# Designing a minibinder against an antibiotic biosynthesis monooxygenase

The target is an antibiotic biosynthesis monooxygenase, or possibly one domain of it: MIDRTWHGWTTPANADEYERLLRAEILPSFADADNDGYRGARLLRREAGGDDEEVEFVTILRFDSTESVKAFAGEEYREAHVPPAAREVLERHDDRARHYEVREEREYPADGS

The starting binder is a helical protein of 70 residues: QKMSYEELRAAALQYAREQGLSSDSQEEVAKLIVMARQMMGPNDETMRKIMPYIVERFRERERERERERQ

In silico complex, binder last:
């Protein structure tokens, strides 16, 4: 199991629109396209504050294997190739996606089940 | 051999236009396709699989708006 992570930053003014596009359009399309070995997604948001003038988003896409990641992203799957004009919503982003082998995962029921 | 930003955007606009989307929806689809590539990486095959699903959602929204006007 591989977690593919990628970071993007928006202004506070653009954050809700960026999140909406990811939640309503982008992430569903990854699932709908029947990407073999693609198992799930988590979208994380960290508000601006203190020294952080931008809102940070992290996407975590889960895959069965590195081969499934390559089928999704191509042979150069570590590279997040972003054209300059793509900054219509993002202020900045990582140039590379990072991949982590999942060694353990635990999920606990909420109290009152 | 990956498409440039301009090539990708133009392809998305053309596809959305061929599918009968309004000009506003064409621009939104083009934005979404570029955003998806940022996260996905340079895989034209996966992009070709994703684009029809995005476009079809916009077509369904346009049909719904048209019915609400009647």
């Amino acid at each position: 199991m591989i977690d593919r992570t990628w970071h993007g930053w928006t202004t506070p003014a653009n954050a809700d629109e960026y999140e909406r596009l990811l939640r309503a359009e982008i992430l569903p399309s990854f699932a709908d396209a029947d990407n073999d070995g693609y198992r799930g997604a988590r979208l994380l948001r960290r508000e601006a504050g203190g020294d952080d003038e931008e809102v940070e988003f992290v996407t975590i896409l889960r895959f069965d294997s590195t081969e499934s990641v390559k089928a999704f992203a191509g042979e150069e799957y570590r590279e997040a190739h972003v054209p300059p004009a793509a900054r219509e919503v993002l202020e900045r982003h990582d140039d590379r996606a990072r991949h982590y082998e999942v060694r353990e995962e635990r999920e606990y029921p909420a109290d009152g089940s | 051999q990956k498409m440039s930003y301009e090539e990708l955007r133009a392809a998305a606009l053309q596809y959305a236009r061929e599918q009968g989307l309004s000009s506003d929806s064409q621009e939104e689809v083009a934005k979404l396709i570029v955003m998806a590539r940022q996260m996905m990486g340079p895989n034209d095959e996966t992009m070709r699989k994703i684009m029809p699903y995005i476009v079809e959602r916009f077509r369904e929204r346009e049909r719904e708006r048209e019915r609400e006007r009647q």

The site combines a hydrophobic surface, including the target's Trp6, Tyr18, Leu21, Leu22, Ile26, Phe30 and Phe72, with polar residues such as Arg4, Glu25, Asp32 and Thr59. The binder's second helix lies against the hydrophobic part, and its third runs along the target from Glu25 to Ala33. The loop between them meets the target's Phe72, while the first helix reaches the region around Pro83.

Every structure and every conclusion about binding here is computed rather than measured. Each variant adds one mutation to the parent sequence, meaning the best design so far, and is compared with it.

## The flanking helices

Taken on its own, Tyr5 to Asp appears binding-neutral in the prediction. Tyr5, in the binder's first helix, rests against the target's Pro83 and Ala85 and hydrogen bonds to Glu88. Aspartate keeps the Pro83 contact, gives up the others and forms a hydrogen bond to the target's His81. A small acid serves about as well as an aromatic ring, which suggests an undemanding position. The parent keeps its tyrosine.

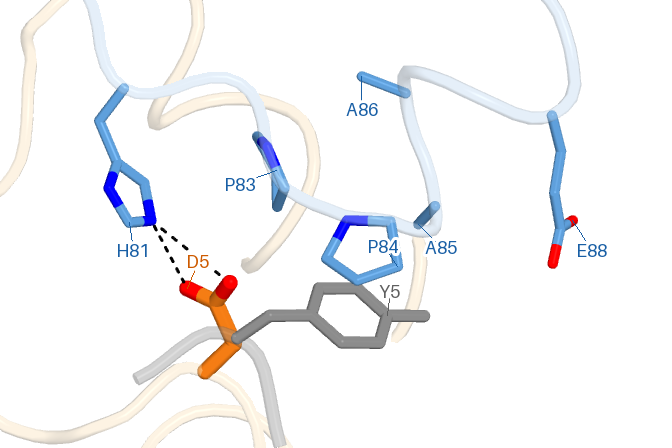
Tyr5 to Asp near the target's His81, Pro83 and Glu88, with the old side chain in gray, the new one in orange and target residues in blue. In every panel, a dashed line is a polar contact in that particular model; the text counts only contacts that most of the models share.

Engineered into the parent sequence, the Arg57 to Met mutation loosens predicted binding. From the binder's third helix, Arg57 forms salt bridges with the target's Glu25 and Asp32 and hydrogen bonds to the Glu25 backbone. Methionine is long enough to lean on Glu25, but it has no charge and cannot donate a hydrogen bond. This acidic stretch probably needs a positive partner, and Arg57 stays.

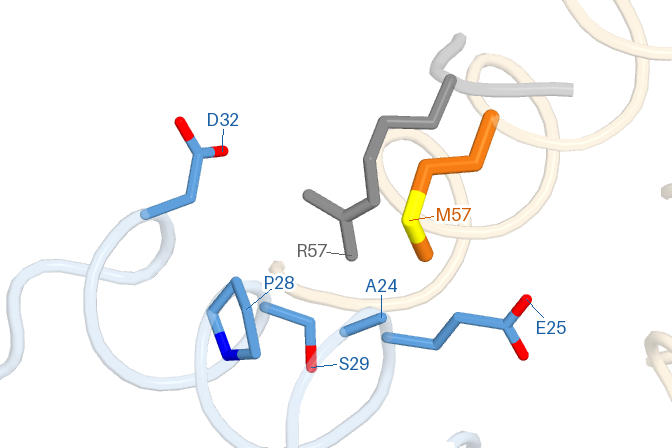
Arg57 to Met, shown with the target's Glu25, Ser29 and Asp32.

## The second helix and the Leu21 patch

Leu32 to Tyr seems to diminish predicted affinity sharply. Leu32, in the binder's second helix, nestles against the target's Leu21, Glu25 and Ile26. With tyrosine there, the binder cannot be placed on the target with confidence, so there are no reliable new contacts to examine. One plausible reading is that a long, rigid ring does not fit where the helix sits so close to the target. The mutation is dropped.

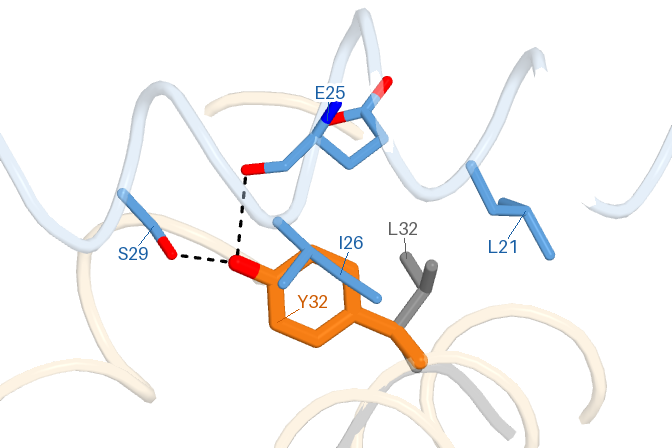
Leu32 to Tyr, shown with the target's Leu21, Glu25 and Ile26.

Met35 to Tyr appears to impair modelled binding to the target. One helical turn along, the binder's Met35 lies against the target's Tyr18, Leu21 and Ile26. Tyrosine keeps these neighbors and adds Val89, while the binder's Gln38 loses its hydrogen bond to the target's Ala86 backbone. Touching more of the target is no guarantee of a better fit: flexible methionine may follow this surface more comfortably than a flat ring. Met35 remains.

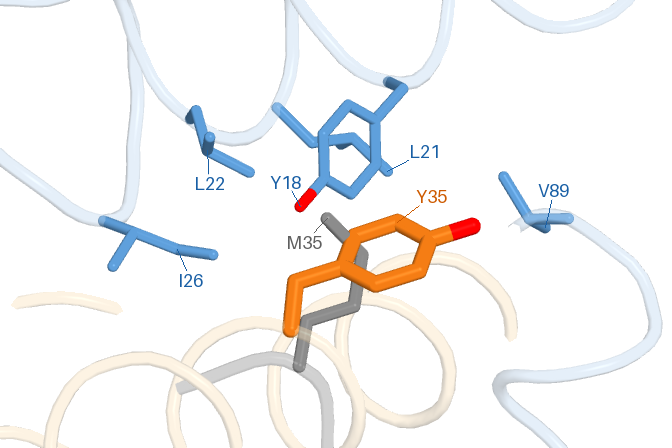
Met35 to Tyr among the target's Tyr18, Leu21, Ile26 and Val89.

## The connecting loop and the Phe30 patch

With Asn43 changed to Ser, predicted affinity for the target increases. Asn43, in the loop between the binder's second and third helices, hydrogen bonds to the backbone of the target's Ala71 and Phe72 and touches Phe72, Ala73 and Gly74. Serine bonds to the Phe72 backbone through both its hydroxyl and its own main chain, and still touches Ala73. The shorter side chain may let the two backbones approach closely enough to pair. This variant becomes the parent sequence.

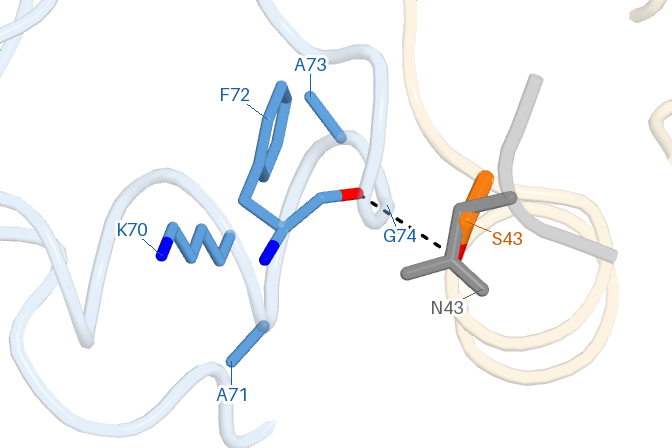
Asn43 to Ser beside the target's Ala71, Phe72, Ala73 and Gly74.

Ala36 to Asn gives a worse binder by prediction. In the new parent, Ala36 on the second helix faces the target's Ile26 and Phe30. Asparagine touches the same residues, but the binder's Pro42 and Thr46 lose contact with Phe30. A larger group may be nudging its neighbors away, and these hydrophobic side chains offer an amide nothing to hydrogen bond with. Alanine is retained.

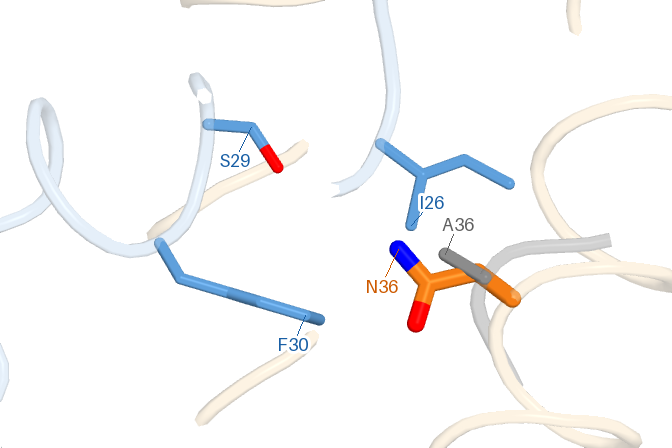
Ala36 to Asn, facing the target's Ile26 and Phe30.

Taken on its own, Ala36 to Leu appears to disfavor binding in the model. Leucine matches the hydrophobic surroundings, yet it contacts only the target's Ile26, where alanine also reaches Phe30. The binder's Pro42 and Thr46 again come away from Phe30. Since polar and nonpolar replacements both do worse, size is the likelier problem. The parent is unchanged.

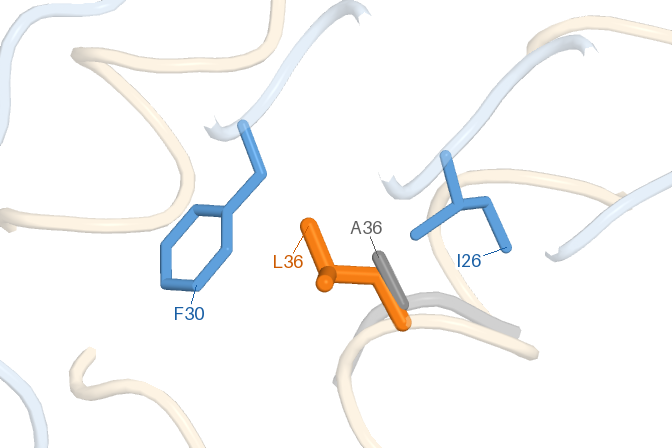
Ala36 to Leu, shown with the target's Ile26 and Phe30.

Introduced into the parent sequence, the Met35 to Trp mutation is predicted to loosen binding. In this parent, Met35 touches the target's Tyr18, Leu21, Leu22, Ile26 and Val89. Tryptophan keeps all but Ile26, while the binder's Ala36 parts from the target's Phe30 and its Met39 from Leu22. Together with the tyrosine result, this suggests that bulky, rigid rings suit the spot less well than a pliable chain. Methionine stays.

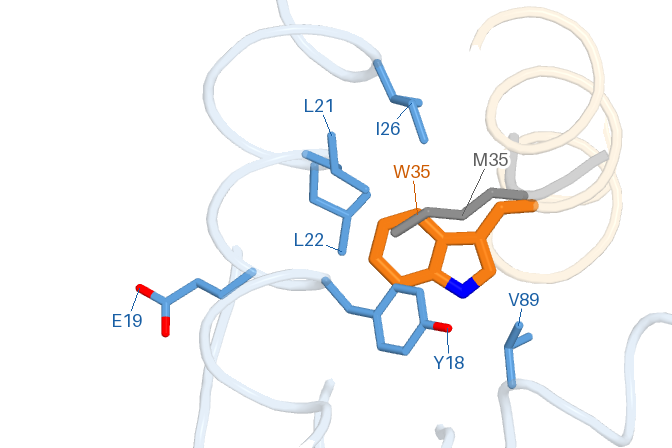
Met35 to Trp, surrounded by the target's Tyr18, Leu21, Leu22, Ile26 and Val89.

Pro42 to Tyr seems to diminish computed affinity. Pro42, in the binder's connecting loop, sits against the target's Phe30 and Phe72, and tyrosine contacts both as well. The losses appear along the second helix, where the binder's Met35, Ala36 and Met39 let go of the target's Ile26, Phe30 and Trp6, respectively. Proline restricts the backbone, so it may hold the loop in a shape that helps seat that helix. It is kept.

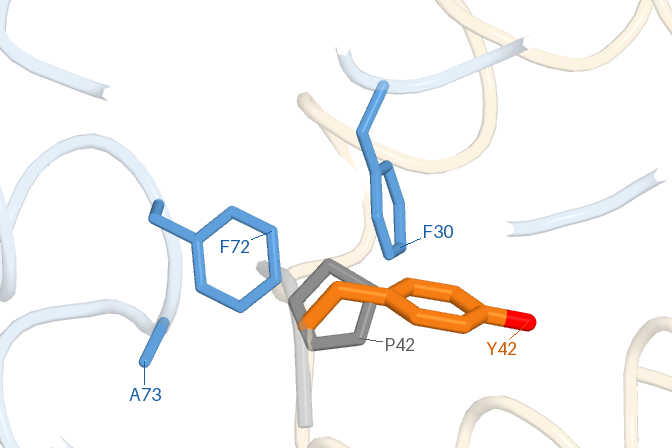
Pro42 to Tyr near the target's Phe30 and Phe72.

## The acidic edge and the end of the second helix

Arg57 to Ala appears to impair predicted binding. In the current parent, the binder's Arg57 pairs with the target's Glu25 and Asp32 and hydrogen bonds to Ser29 and the Glu25 backbone. Alanine only grazes Glu25. Long and short uncharged replacements have now both fared worse, pointing to arginine's charged, hydrogen-bonding tip as the useful part. Arg57 stays in place.

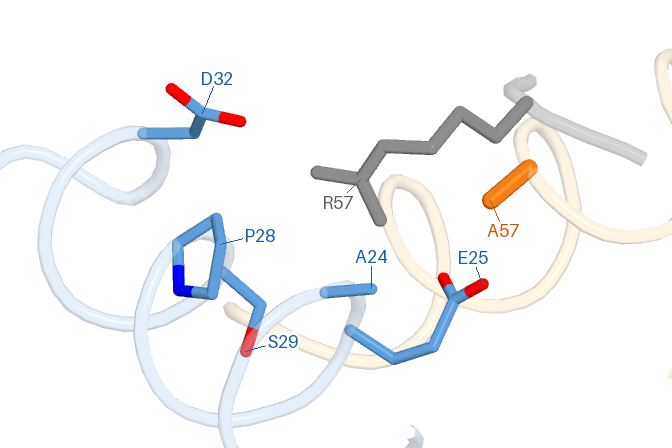
Arg57 to Ala, with the target's Glu25, Ser29 and Asp32 alongside.

If Ala36 becomes Asp, affinity for the target is expected to decrease. Aspartate still meets the target's Ile26 and Phe30, but the binder's Thr46 loses Phe30 and its Met39 loses a backbone hydrogen bond to the target's Thr59. Burying a carboxylate against hydrophobic groups is generally costly. That may add to the likely problem shared with asparagine and leucine, which is too little room. The parent keeps Ala36.

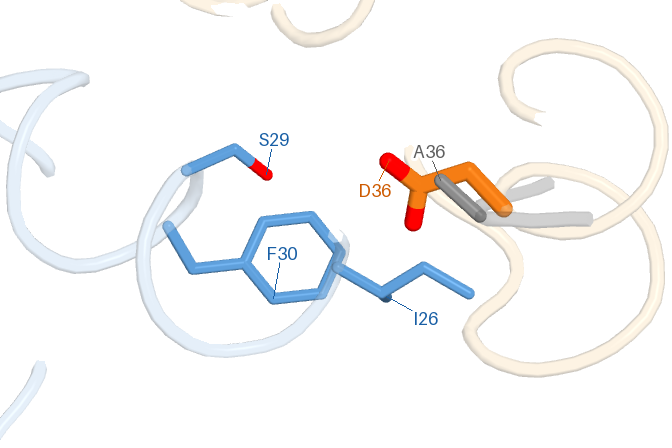
Ala36 to Asp next to the target's Ile26 and Phe30.

Met40 to Gln: a far better binder, according to the prediction. At the end of the binder's second helix, Met40 touches the target's Leu27, Phe30, Leu61 and Phe72, and its backbone hydrogen bonds to Arg4. Glutamine keeps all of this except Leu27, and adds hydrogen bonds to both the side chains and the backbones of the target's Arg4 and Thr59. Nearby, the binder's Gln38 gains hydrogen bonds to the target's His81 and His93.

Glutamine is about as long as methionine, but its amide can both donate and accept hydrogen bonds. The gain probably comes from filling the same space while satisfying polar groups on the target's strands. This variant becomes the parent sequence, carrying Ser43 and Gln40.

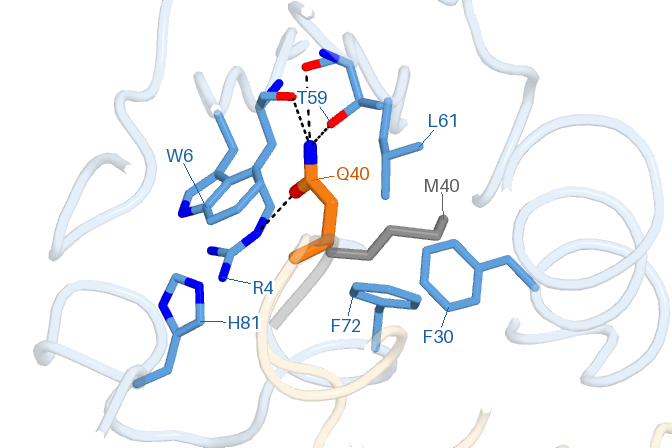
Met40 to Gln among the target's Arg4, Phe30, Thr59, Leu61 and Phe72.

Taken on its own, Met39 to Ser appears to disfavor predicted binding. The binder's Met39 reaches among the target's Trp6, Leu22, Ile26, Phe30 and Thr59, with a backbone hydrogen bond to Trp6. Serine only brushes the pocket's lining, and the binder's Leu32 and Ala36 lose their contacts with the target's Ile26 and Phe30. A short polar side chain presumably leaves this hydrophobic space unfilled, so Met39 is retained.

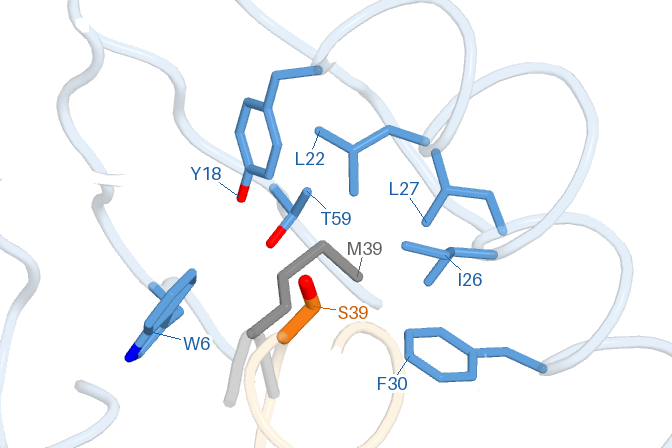
Met39 to Ser, shown with the target's Trp6, Leu22, Ile26, Phe30 and Thr59.

## Around the first and third helices

Engineered into the parent sequence, the Tyr5 to Pro mutation preserves modelled binding. In this parent, the binder's Tyr5 contacts only the target's Pro83, and proline does the same. The start of a helix is also one of the few places where proline fits easily. As with aspartate, the ring seems dispensable, but nothing is gained and Tyr5 stays.

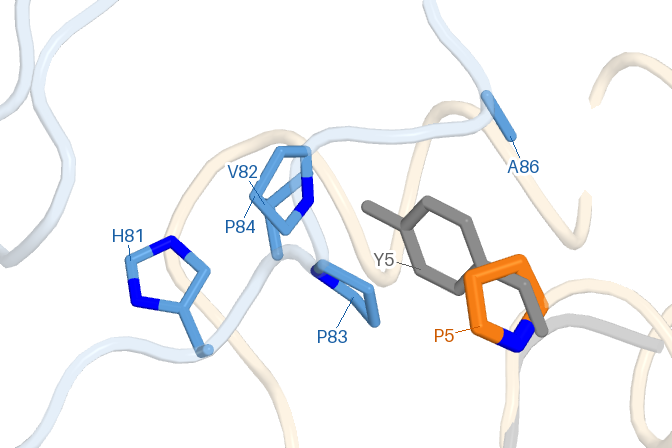
Tyr5 to Pro beside the target's His81, Pro83 and Pro84.

Phe58 to Trp seems to diminish affinity in the prediction. Neither side chain makes steady contact with the target from this position in the binder's third helix, so direct contacts do not explain the result. The binder's Leu32 and Ala36 do lose their hold on the target's Ile26 and Phe30, perhaps because the larger ring shifts the binder's own helices. Phe58 is kept.

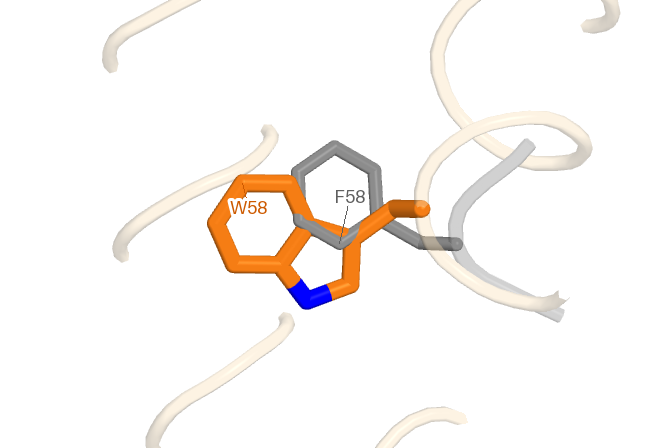
Phe58 to Trp, with no target residue close enough to be drawn.

Tyr15 to Leu appears to have no real effect on predicted binding. This position in the binder's first helix has no lasting contact with the target before or after the mutation, and leucine is well suited to a helix. The hydrogen bond from the binder's Gln38 to the target's His93 disappears, as it does with Pro5, at no evident cost. The parent keeps Tyr15.

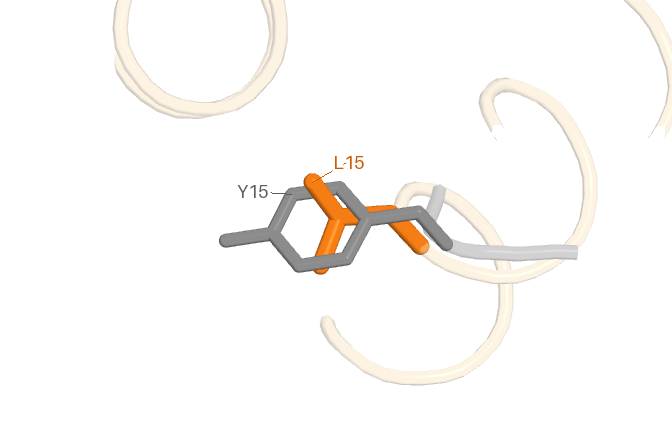
Tyr15 to Leu, with no target residue near enough to show.

With Ser4 changed to Thr, predicted affinity will probably stay put. Ser4 lies in the loop before the binder's first helix, and neither it nor threonine touches the target consistently. Both are small and carry a hydroxyl, so a neutral result makes sense. The same Gln38 hydrogen bond is lost again, suggesting that it contributes little. Ser4 remains.

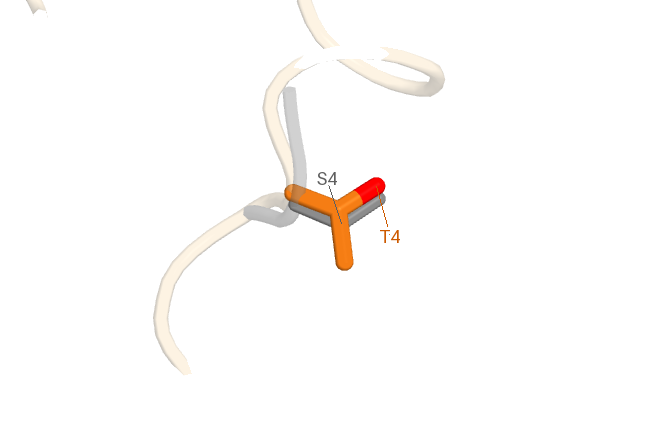
Ser4 to Thr, with no target residue within drawing range.

## What this target wants from a binder

The best design combines Asn43 to Ser with Met40 to Gln. It has a confidently modelled interface and is predicted to bind far better than the starting binder.

Its sequence is: QKMSYEELRAAALQYAREQGLSSDSQEEVAKLIVMARQMQGPSDETMRKIMPYIVERFRERERERERERQ

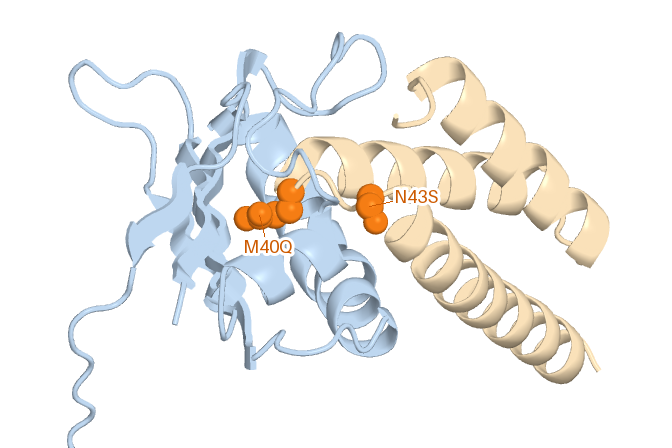
The final complex, with the target in pale blue, the binder in pale orange and the mutated side chains, Gln40 and Ser43, as orange spheres.

The predictions favor a second helix that fits closely against the target's hydrophobic surface. On the binder, that means leucine at 32, flexible methionines at 35 and 39, and a small alanine at 36. The largest gain comes from glutamine at 40, which lies against the target's Phe30, Leu61 and Phe72 while hydrogen bonding to Arg4 and Thr59.

In the connecting loop, the predictions favor proline at 42 and a short serine at 43 that pairs with the target's Phe72 backbone. On the third helix, they favor arginine at 57, opposite the target's Glu25. Binder positions 4, 5 and 15 tolerate the substitutions tried.

The changes to avoid, by these predictions, are aromatic rings at binder positions 32, 35 and 42, larger side chains at 36, a small polar residue at 39 and loss of the charge at 57. Tryptophan at 58 is also disfavored, even though it makes no steady contact with the target.